The target is a response regulator receiver protein from Pleurocapsales, and the sequence used may be a single domain of it.

Target sequence: MMTKSSQSVRLLIVEDYPDNRELLMIMLQAIGYQPDWVSNGQEAIALLEEQQYDVILMDCQMPEMDGYEATRVIRQREKSQRHTIIIGLTAHVMKGDRQKCLDAGMDDYLSKPIDLDKLIKILDNWLQTLAE

The starting design was an 89-residue minibinder: PPPRELTPGEIARVVDEIGARVEERFDPDYDPTEEEIRRVVDEEFDRFLAEYPEYRPEDEEARLYLKKVVFAVDLLHARQRARERRRRQ

Structure prediction before any mutation:
């Protein structure tokens, strides 16, 4: 049951550094997800014009267009018609980093290095809200 | 992909617990090589499953897959730490 639900879930990874992206792919595949990925915020925005995702894992620090800027653009384009769940991935866990994610329009965040148990919990929490 | 013997939560526990052990084997300021990570993962993986036989996968294919996941996670975490440290300098 959970495996079928996780296989039907549309996850997008937005991460410019190949090792970080591979890590997320390996972790998510190990627990039954089949995520797509892009390497920057502009690609994420373009892809969202063609496909819908349940959850985006958005690296906060990327060159040119960081995850905060990408999130703001996504929210501006979504307006009141849609709300894609966006979880920020950040190396910085200071109090200001939390607020920065929320101010950009992200729904939640995870600190790096990613703990697989925390990744499962945050996805379960947010995917449950989609079923409601 | 083949059926999993462990639940996602059990996989996460194995991966995260072994990861903590592997990280403790290295000086925080030292960037281990891929070979060093592989050796330490092999040791800690075997040790963990000896200590907690309830997490042993039931066949060799599942065991090798789990070890591959653990190794990949630990290698990539080590590379991530090295990258972050270089950025601070």
């Amino acid at each position: 049951m959970m495996t079928k639900s996780s296989q039907s879930v549309r996850l997008l990874i937005v991460e410019d550094y190949p090792d970080n992206r591979e890590l997320l792919m390996i972790m998510l595949q190990a627990i039954g997800y089949q995520p797509d990925w892009v390497s920057n915020g502009q690609e994420a925005i373009a892809l969202l014009e063609e496909q819908q995702y349940d959850v985006i894992l958005m690296d906060c620090q990327m060159p040119e267009m960081d995850g905060y800027e990408a999130t703001r653009v996504i929210r501006q384009r979504e307006k009141s018609q849609r709300h894609t769940i966006i979880i920020g991935l950040t190396a910085h866990v200071m109090k200001g980093d939390r607020q920065k994610c929320l101010d950009a329009g992200m729904d939640d965040y995870l600190s790096k290095p990613i703990d697989l148990d925390k990744l499962i919990k945050i996805l379960d929490n947010w995917l449950q809200t989609l079923a409601e | 992909p083949p059926p999993r013997e462990l639940t996602p939560g059990e996989i996460a526990r194995v991966v995260d617990e072994i990861g903590a052990r592997v990280e403790e084997r290295f000086d925080p300021d030292y960037d281990p090589t891929e070979e060093e990570i592989r050796r330490v993962v092999d040791e800690e993986f075997d040790r963990f499953l000896a200590e907690y036989p309830e997490y042993r996968p039931e066949d060799e294919e599942a065991r090798l897959y789990l070890k591959k996941v653990v190794f990949a996670v630990d290698l990539l975490h080590a590379r991530q730490r090295a990258r972050e440290r270089r950025r601070r300098q």

The site on the target had a hydrophobic middle, formed by helical residues including Leu23, Ile26, Met27, Ile31 and Leu116. Beside these lay Tyr17, a loop carrying Pro113, Ile114 and Asp115, and further acidic groups from Asp19, Glu22 and Asp117. The binder met this surface with its first and third helices. Every structure and every effect on binding described here came from computation, not from experiment. Each trial was made from, and compared with, the best design so far, called the parent sequence.

## Trial 1: L76Y

Following L76Y, the binder was predicted to hold the target less tightly. Leu76, on binder helix 3, had rested against the target's Asp19, Glu22 and Leu23. The tyrosine variant could not be placed reliably, so its contacts were unknown, but a large, rigid ring may have fitted poorly where a branched aliphatic side chain had sat. Leucine stayed.

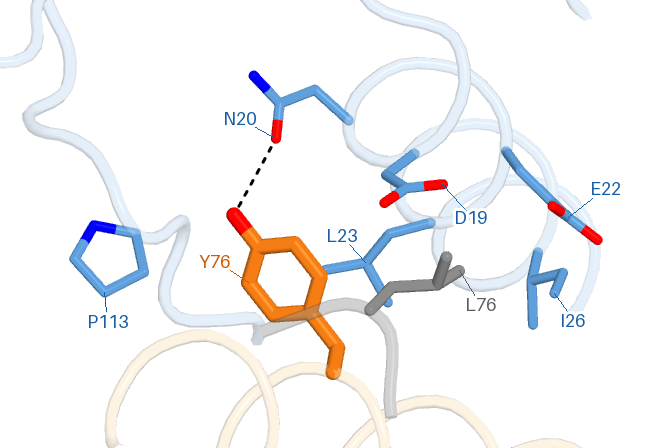
L76Y near target Asp19, Glu22 and Leu23, with the old side chain in gray, the new one in orange and target residues in blue. These views use one predicted model apiece and draw its polar contacts as dashes; the text counts only contacts that most of the models share.

## Trial 2: D16I

Introducing D16I decreased the predicted affinity. Asp16, on binder helix 1, sat close to the like-charged Asp115 of the target, but it also touched target Leu116 and hydrogen-bonded to the backbone of Leu116 and Asp117. Isoleucine gave no trustworthy model of the complex. Its side chain cannot form hydrogen bonds, a loss that probably outweighed any relief from repulsion, and the mutation was dropped.

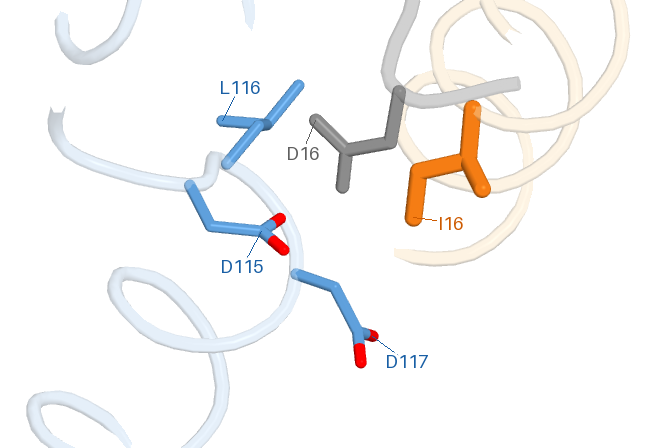
D16I beside target Asp115, Leu116 and Asp117.

## Trial 3: P8V

With P8V in place, binding was expected to weaken. Pro8 lay near the start of binder helix 1, against target Ile31, and the valine variant's position on the target was uncertain. Proline suits the first turn of a helix, and its compact ring may have offered a fit that a β-branched residue could not reproduce. Proline was retained.

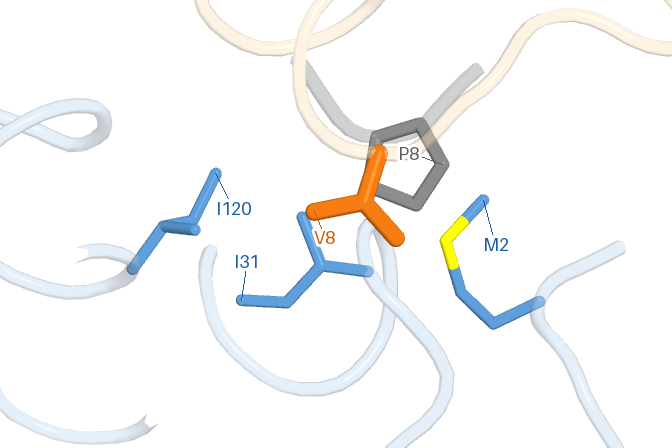
P8V with target Met2, Ile31 and Ile120.

## Trial 4: A12S+Q80A

After A12S+Q80A, the binder was predicted to bind less tightly. On helix 1, Ala12 had nestled against target Leu116 and Asp117, while on helix 3, Gln80 had hydrogen-bonded to target Asn20 and touched Lys112. No dependable arrangement emerged for the variant. Either a hydroxyl beside the target leucine or the loss of the glutamine amide could have been responsible, and neither mutation was kept.

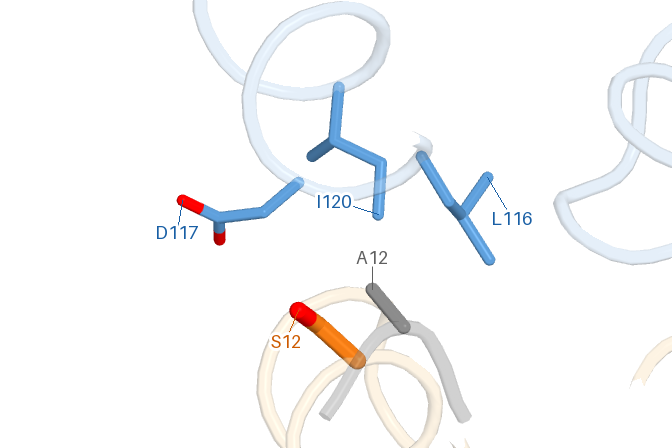
A12S with target Leu116, Asp117 and Ile120.

## Trial 5: D16M

Introducing D16M lowered the computed affinity. Methionine is flexible and comfortable in a helix, yet like isoleucine it left the binding geometry unresolved. That made branching an unlikely sole explanation for the isoleucine result. More plausibly, neither hydrophobic side chain could replace the hydrogen bonds from binder Asp16 to the backbone of target Leu116 and Asp117. The parent sequence stood.

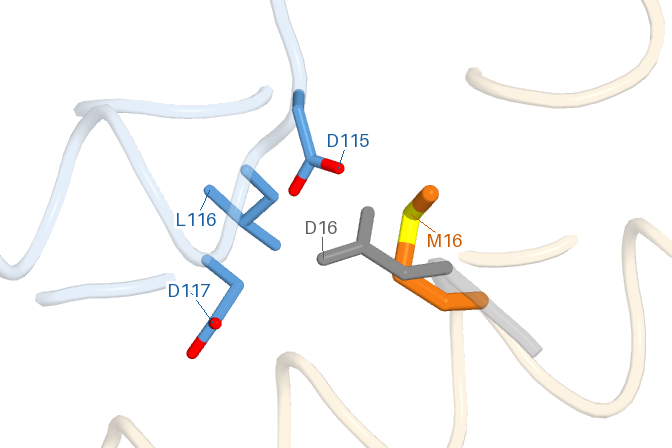
D16M next to target Asp115, Leu116 and Asp117.

## Trial 6: Y65N+R83E

With Y65N+R83E, binding was expected to stay about the same. Both positions lay on binder helix 3. Neither tyrosine nor asparagine at 65 made a persistent contact in this comparison, and where Arg83 had leaned on target Tyr17, glutamate only grazed it. The Tyr17 contact therefore seemed to contribute little, although the mutations could have offset each other. The pair was not carried forward.

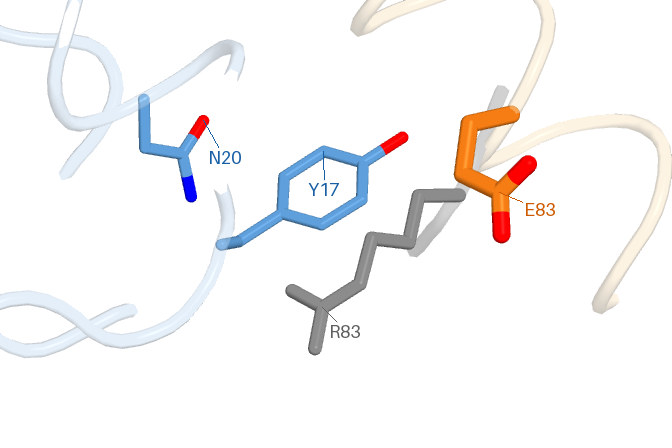
R83E with target Tyr17 and Asn20.

## Trial 7: D16N

Following D16N, the binder was predicted to bind far more tightly. Binder Asn16 gave up the aspartate's contacts with target Leu116 and Asp117 and hydrogen-bonded to target Asp115 instead. Asparagine is nearly the same size as aspartate, but its amide is neutral and can donate a hydrogen bond to a carboxylate. The likely gain came from turning a repelling neighbor into a partner, whereas isoleucine and methionine had removed the charge without offering a polar group. This variant became the parent sequence.

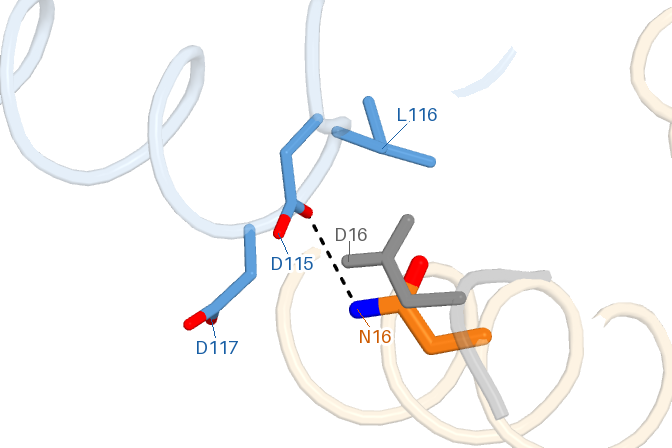
D16N beside target Asp115, Leu116 and Asp117.

## Trial 8: V69L

Introducing V69L decreased the modelled affinity. Val69, on binder helix 3, had touched both Ile26 and Ala30 of the target, but leucine reached only Ala30. Binder Ile11 also lost contact with target Ala30, as did binder Ala72 with target Ile26. The longer side chain may have propped the helices apart where they needed to approach closely, and it was not adopted.

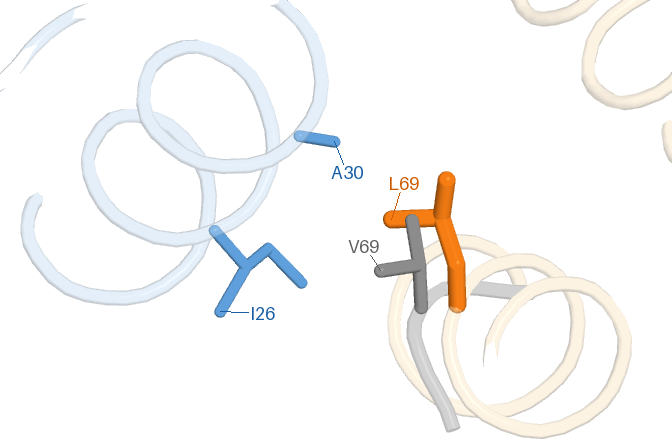
V69L with target Ile26 and Ala30.

## Trial 9: V15Y

With V15Y introduced, binding was expected to weaken greatly. Val15, on binder helix 1, had made a hydrophobic contact with target Leu116, and the tyrosine variant had no well-defined placement. The simplest reading was that a spot suited to valine had too little room for a phenol ring. The parent sequence kept its valine.

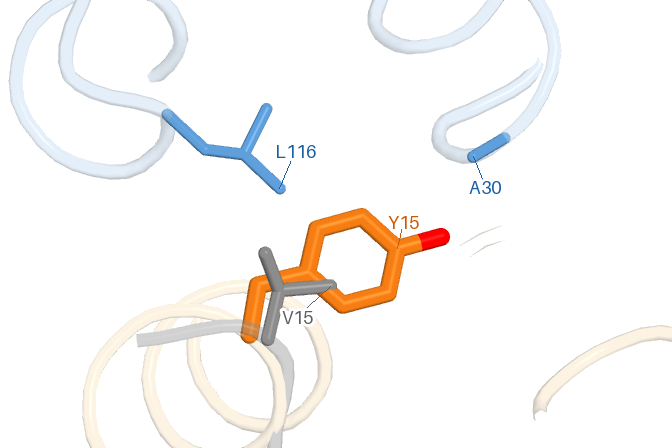
V15Y with target Ala30 and Leu116.

## Trial 10: H77Y

Following H77Y, tighter binding was predicted. In the parent sequence, His77 on helix 3 touched only target Leu23. Tyrosine kept that contact, extended to target Met27 and Pro113, and hydrogen-bonded to the backbone of Ile114. Its chemistry appeared to match the junction of the target's helix and loop, with an aromatic ring for the nonpolar side chains and a hydroxyl for the main chain. H77Y joined D16N in the parent sequence.

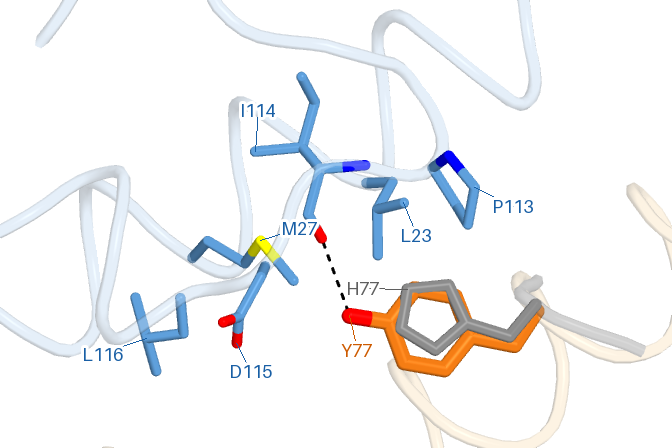
H77Y among target Leu23, Met27, Pro113 and Ile114.

## Trial 11: E58L

Introducing E58L reduced the predicted affinity. Position 58 lay in a binder loop, where neither glutamate nor leucine engaged the target consistently, so the contacts did not explain the result. The mutation was discarded.

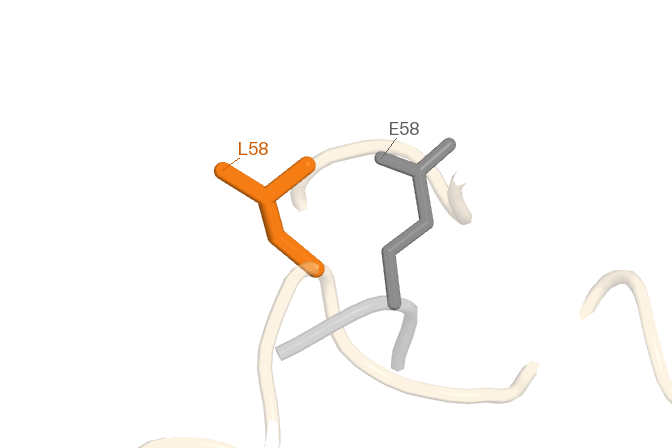
E58L, with no target residue close enough to be drawn.

## Trial 12: N16D

With the reversion N16D, binding was expected to become much weaker. Binder Asp16 regained its contact with target Leu116 and its hydrogen bonds to the backbone of Leu116 and Asp117, but again set a negative charge beside target Asp115. Those recovered contacts apparently could not compensate for exchanging a hydrogen bond to Asp115 for repulsion. The preference for asparagine thus held with Tyr77 present, and Asn16 stayed.

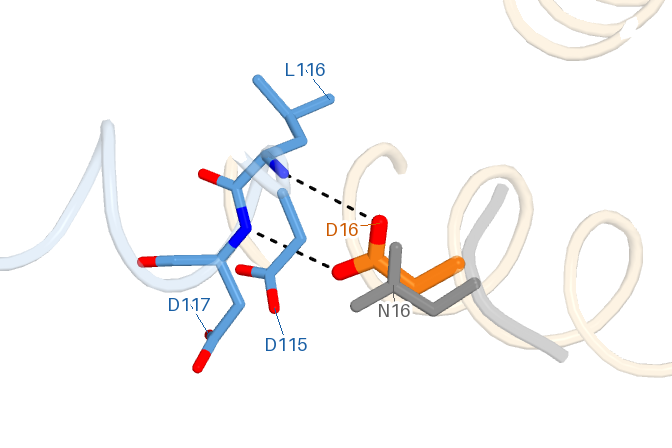
N16D next to target Asp115, Leu116 and Asp117.

## Trial 13: P8I+R79Y

After P8I+R79Y, the binder was predicted to bind far less tightly. Binder Pro8 had been lying against target Ile31 and Ile120, and Arg79, on binder helix 3, had formed a salt bridge with target Asp19. The new complex could not be modelled with confidence. Isoleucine may have shared valine's difficulty at position 8, and tyrosine lacked the charge for a salt bridge, but their effects could not be separated. Both were dropped.

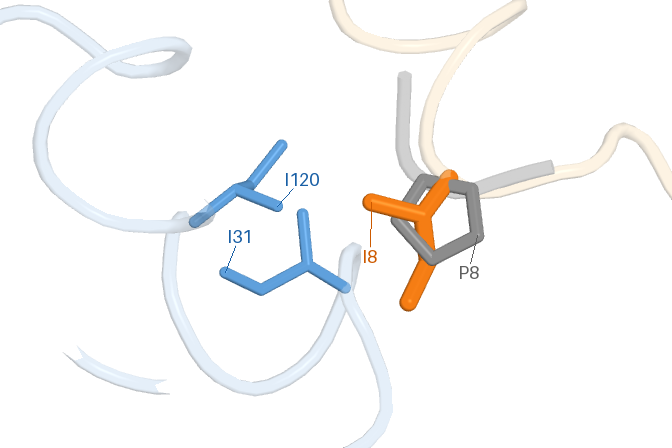
P8I with target Ile31 and Ile120.

## Trial 14: I18V+K68F

Introducing I18V+K68F increased the computed affinity. Neither position 18 on binder helix 1 nor position 68 on helix 3 had a lasting contact with the target, before or after, so direct contacts offered no explanation. A change in the binder's own packing was conceivable, but neither mutation could be credited alone. Both entered the parent sequence.

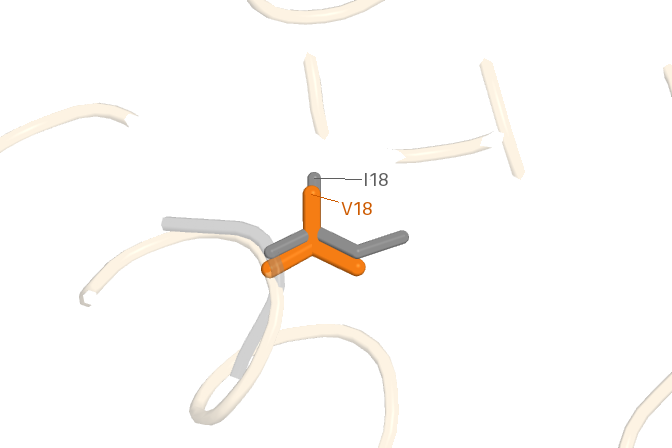
I18V, with no target residue near enough to appear.

## Trial 15: Y77R+R79A

With Y77R+R79A, binding was expected to weaken. Binder Arg77 preserved the hydrogen bond to the backbone of target Ile114 but lost the tyrosine's packing with Leu23, Met27 and Pro113. Binder Ala79 merely brushed target Asp19, leaving no salt bridge from that position. Farther along the helix, Arg83 paired with target Asp19, and both Gln80 and Arg83 hydrogen-bonded to target Asn20. These polar gains seemed insufficient to cover the combined losses, and the parent sequence was unchanged.

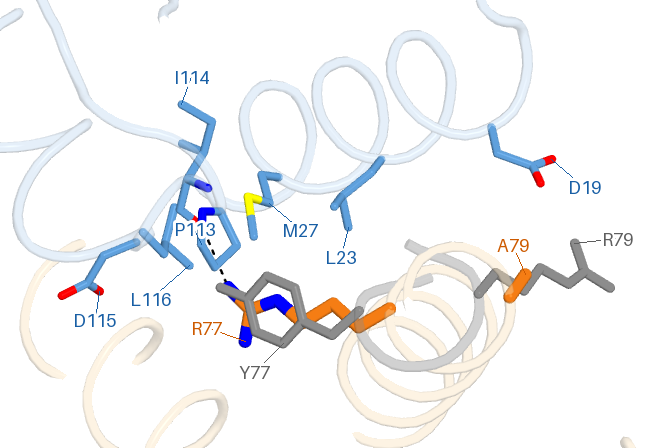
Y77R+R79A with target Asp19, Leu23, Met27, Pro113 and Ile114.

## Trial 16: A72Q

Following A72Q, the binder was predicted to bind about as tightly as the parent sequence. Glutamine at this helix 3 position maintained alanine's contact with target Ile26, while binder Tyr65 lost touch with target Ala30. There appeared to be room for a longer, flexible side chain, but it found no new partner, and alanine was retained.

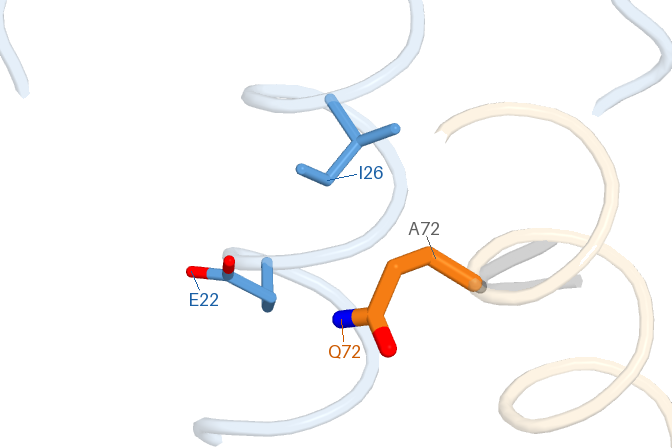
A72Q with target Glu22 and Ile26.

## Trial 17: Y65F

Introducing Y65F lowered the predicted affinity. Binder Phe65 lay against target Ala30 just as tyrosine had, and binder Gln80 and Arg83 even gained hydrogen bonds to target Asn20 and Tyr17, respectively. The contacts did not account for the decline. A polar group may have been useful at 65, which would fit the earlier tolerance of asparagine, though that came in a double mutation of a different parent sequence. Tyrosine stayed.

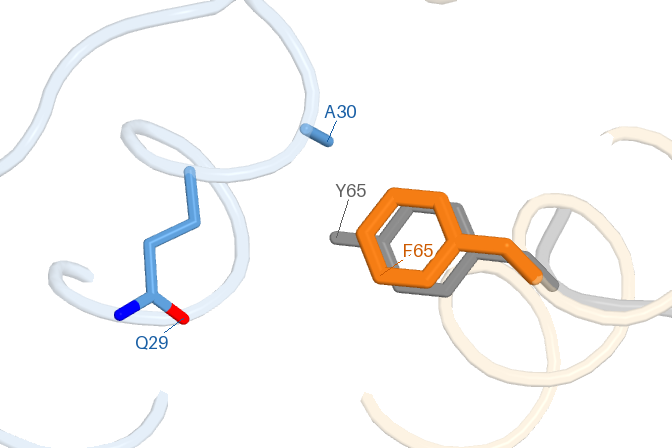
Y65F with target Gln29 and Ala30.

## Trial 18: L76H

With L76H in place, binding was expected to weaken. Binder His76 still touched target Asp19 and Leu23 but no longer Glu22. The neighboring Tyr77 came away from target Leu23 and Met27, and binder Ile11 from target Ala30, although binder Arg83 gained a salt bridge to target Asp19. Together with L76Y, this suggested that leucine's aliphatic shape seated helix 3 better than a polar aromatic ring did. The mutation was not kept.

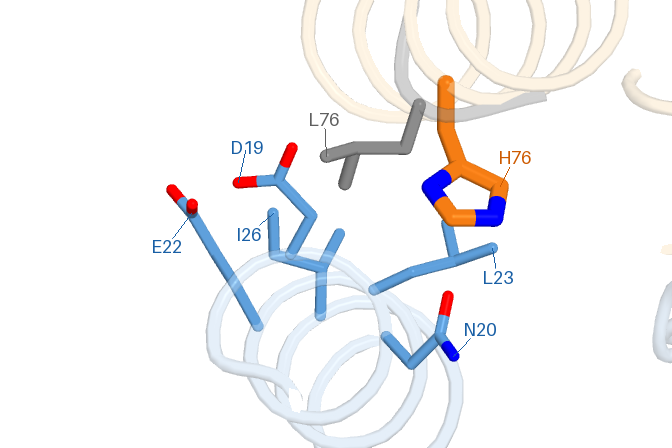
L76H with target Asp19, Glu22 and Leu23.

## The resulting design

The best design was the parent sequence from trial 14, carrying D16N+I18V+K68F+H77Y. It was predicted to bind far better than the starting design, and its interface was modelled with confidence.

Final sequence: PPPRELTPGEIARVVNEVGARVEERFDPDYDPTEEEIRRVVDEEFDRFLAEYPEYRPEDEEARLYLKFVVFAVDLLYARQRARERRRRQ

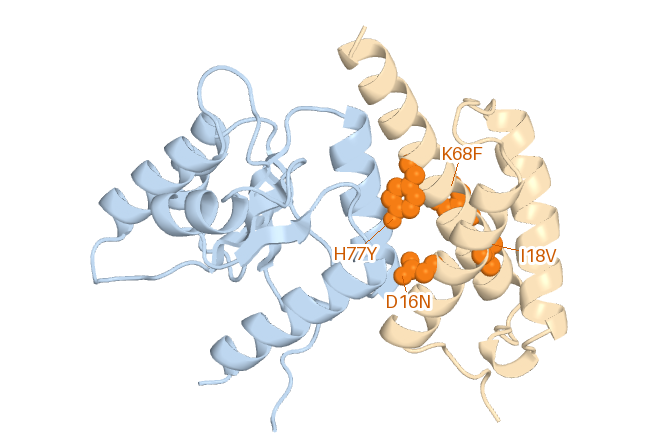
The whole final complex, with the target in pale blue, the binder in pale orange and side chains that differ from the start as orange spheres.

## What the predictions favored

On binder helix 1, the clearest preference was for a neutral hydrogen-bonding side chain at position 16, with asparagine facing target Asp115. Aspartate was strongly disfavored by comparison, and isoleucine and methionine fared worse than aspartate. Compact nonpolar residues made the other contacts of this helix: Pro8 with target Ile31 and Ile120, Ile11 with target Ala30, and Ala12 and Val15 with target Leu116.

On binder helix 3, the predictions favored valine at 69 over target Ile26 and Ala30, leucine at 76 against target Leu23, and tyrosine at 77, where it could both cover hydrophobic surface and reach the backbone of target Ile114. Binder Arg79 supplied a positive charge for target Asp19, although it was never changed alone. Glu58, Tyr65 and the Val18 and Phe68 pair were also preferred in the binder, for reasons the contacts left open.

The changes to avoid, by these predictions, were a negative charge beside target Asp115, extra bulk at binder positions 15 and 69, a β-branched replacement for Pro8, and polar rings at 76. Variants that gained polar contacts through binder Gln80 and Arg83 while losing the central packing around Tyr77 came out behind, so that packing appeared the more valuable to preserve.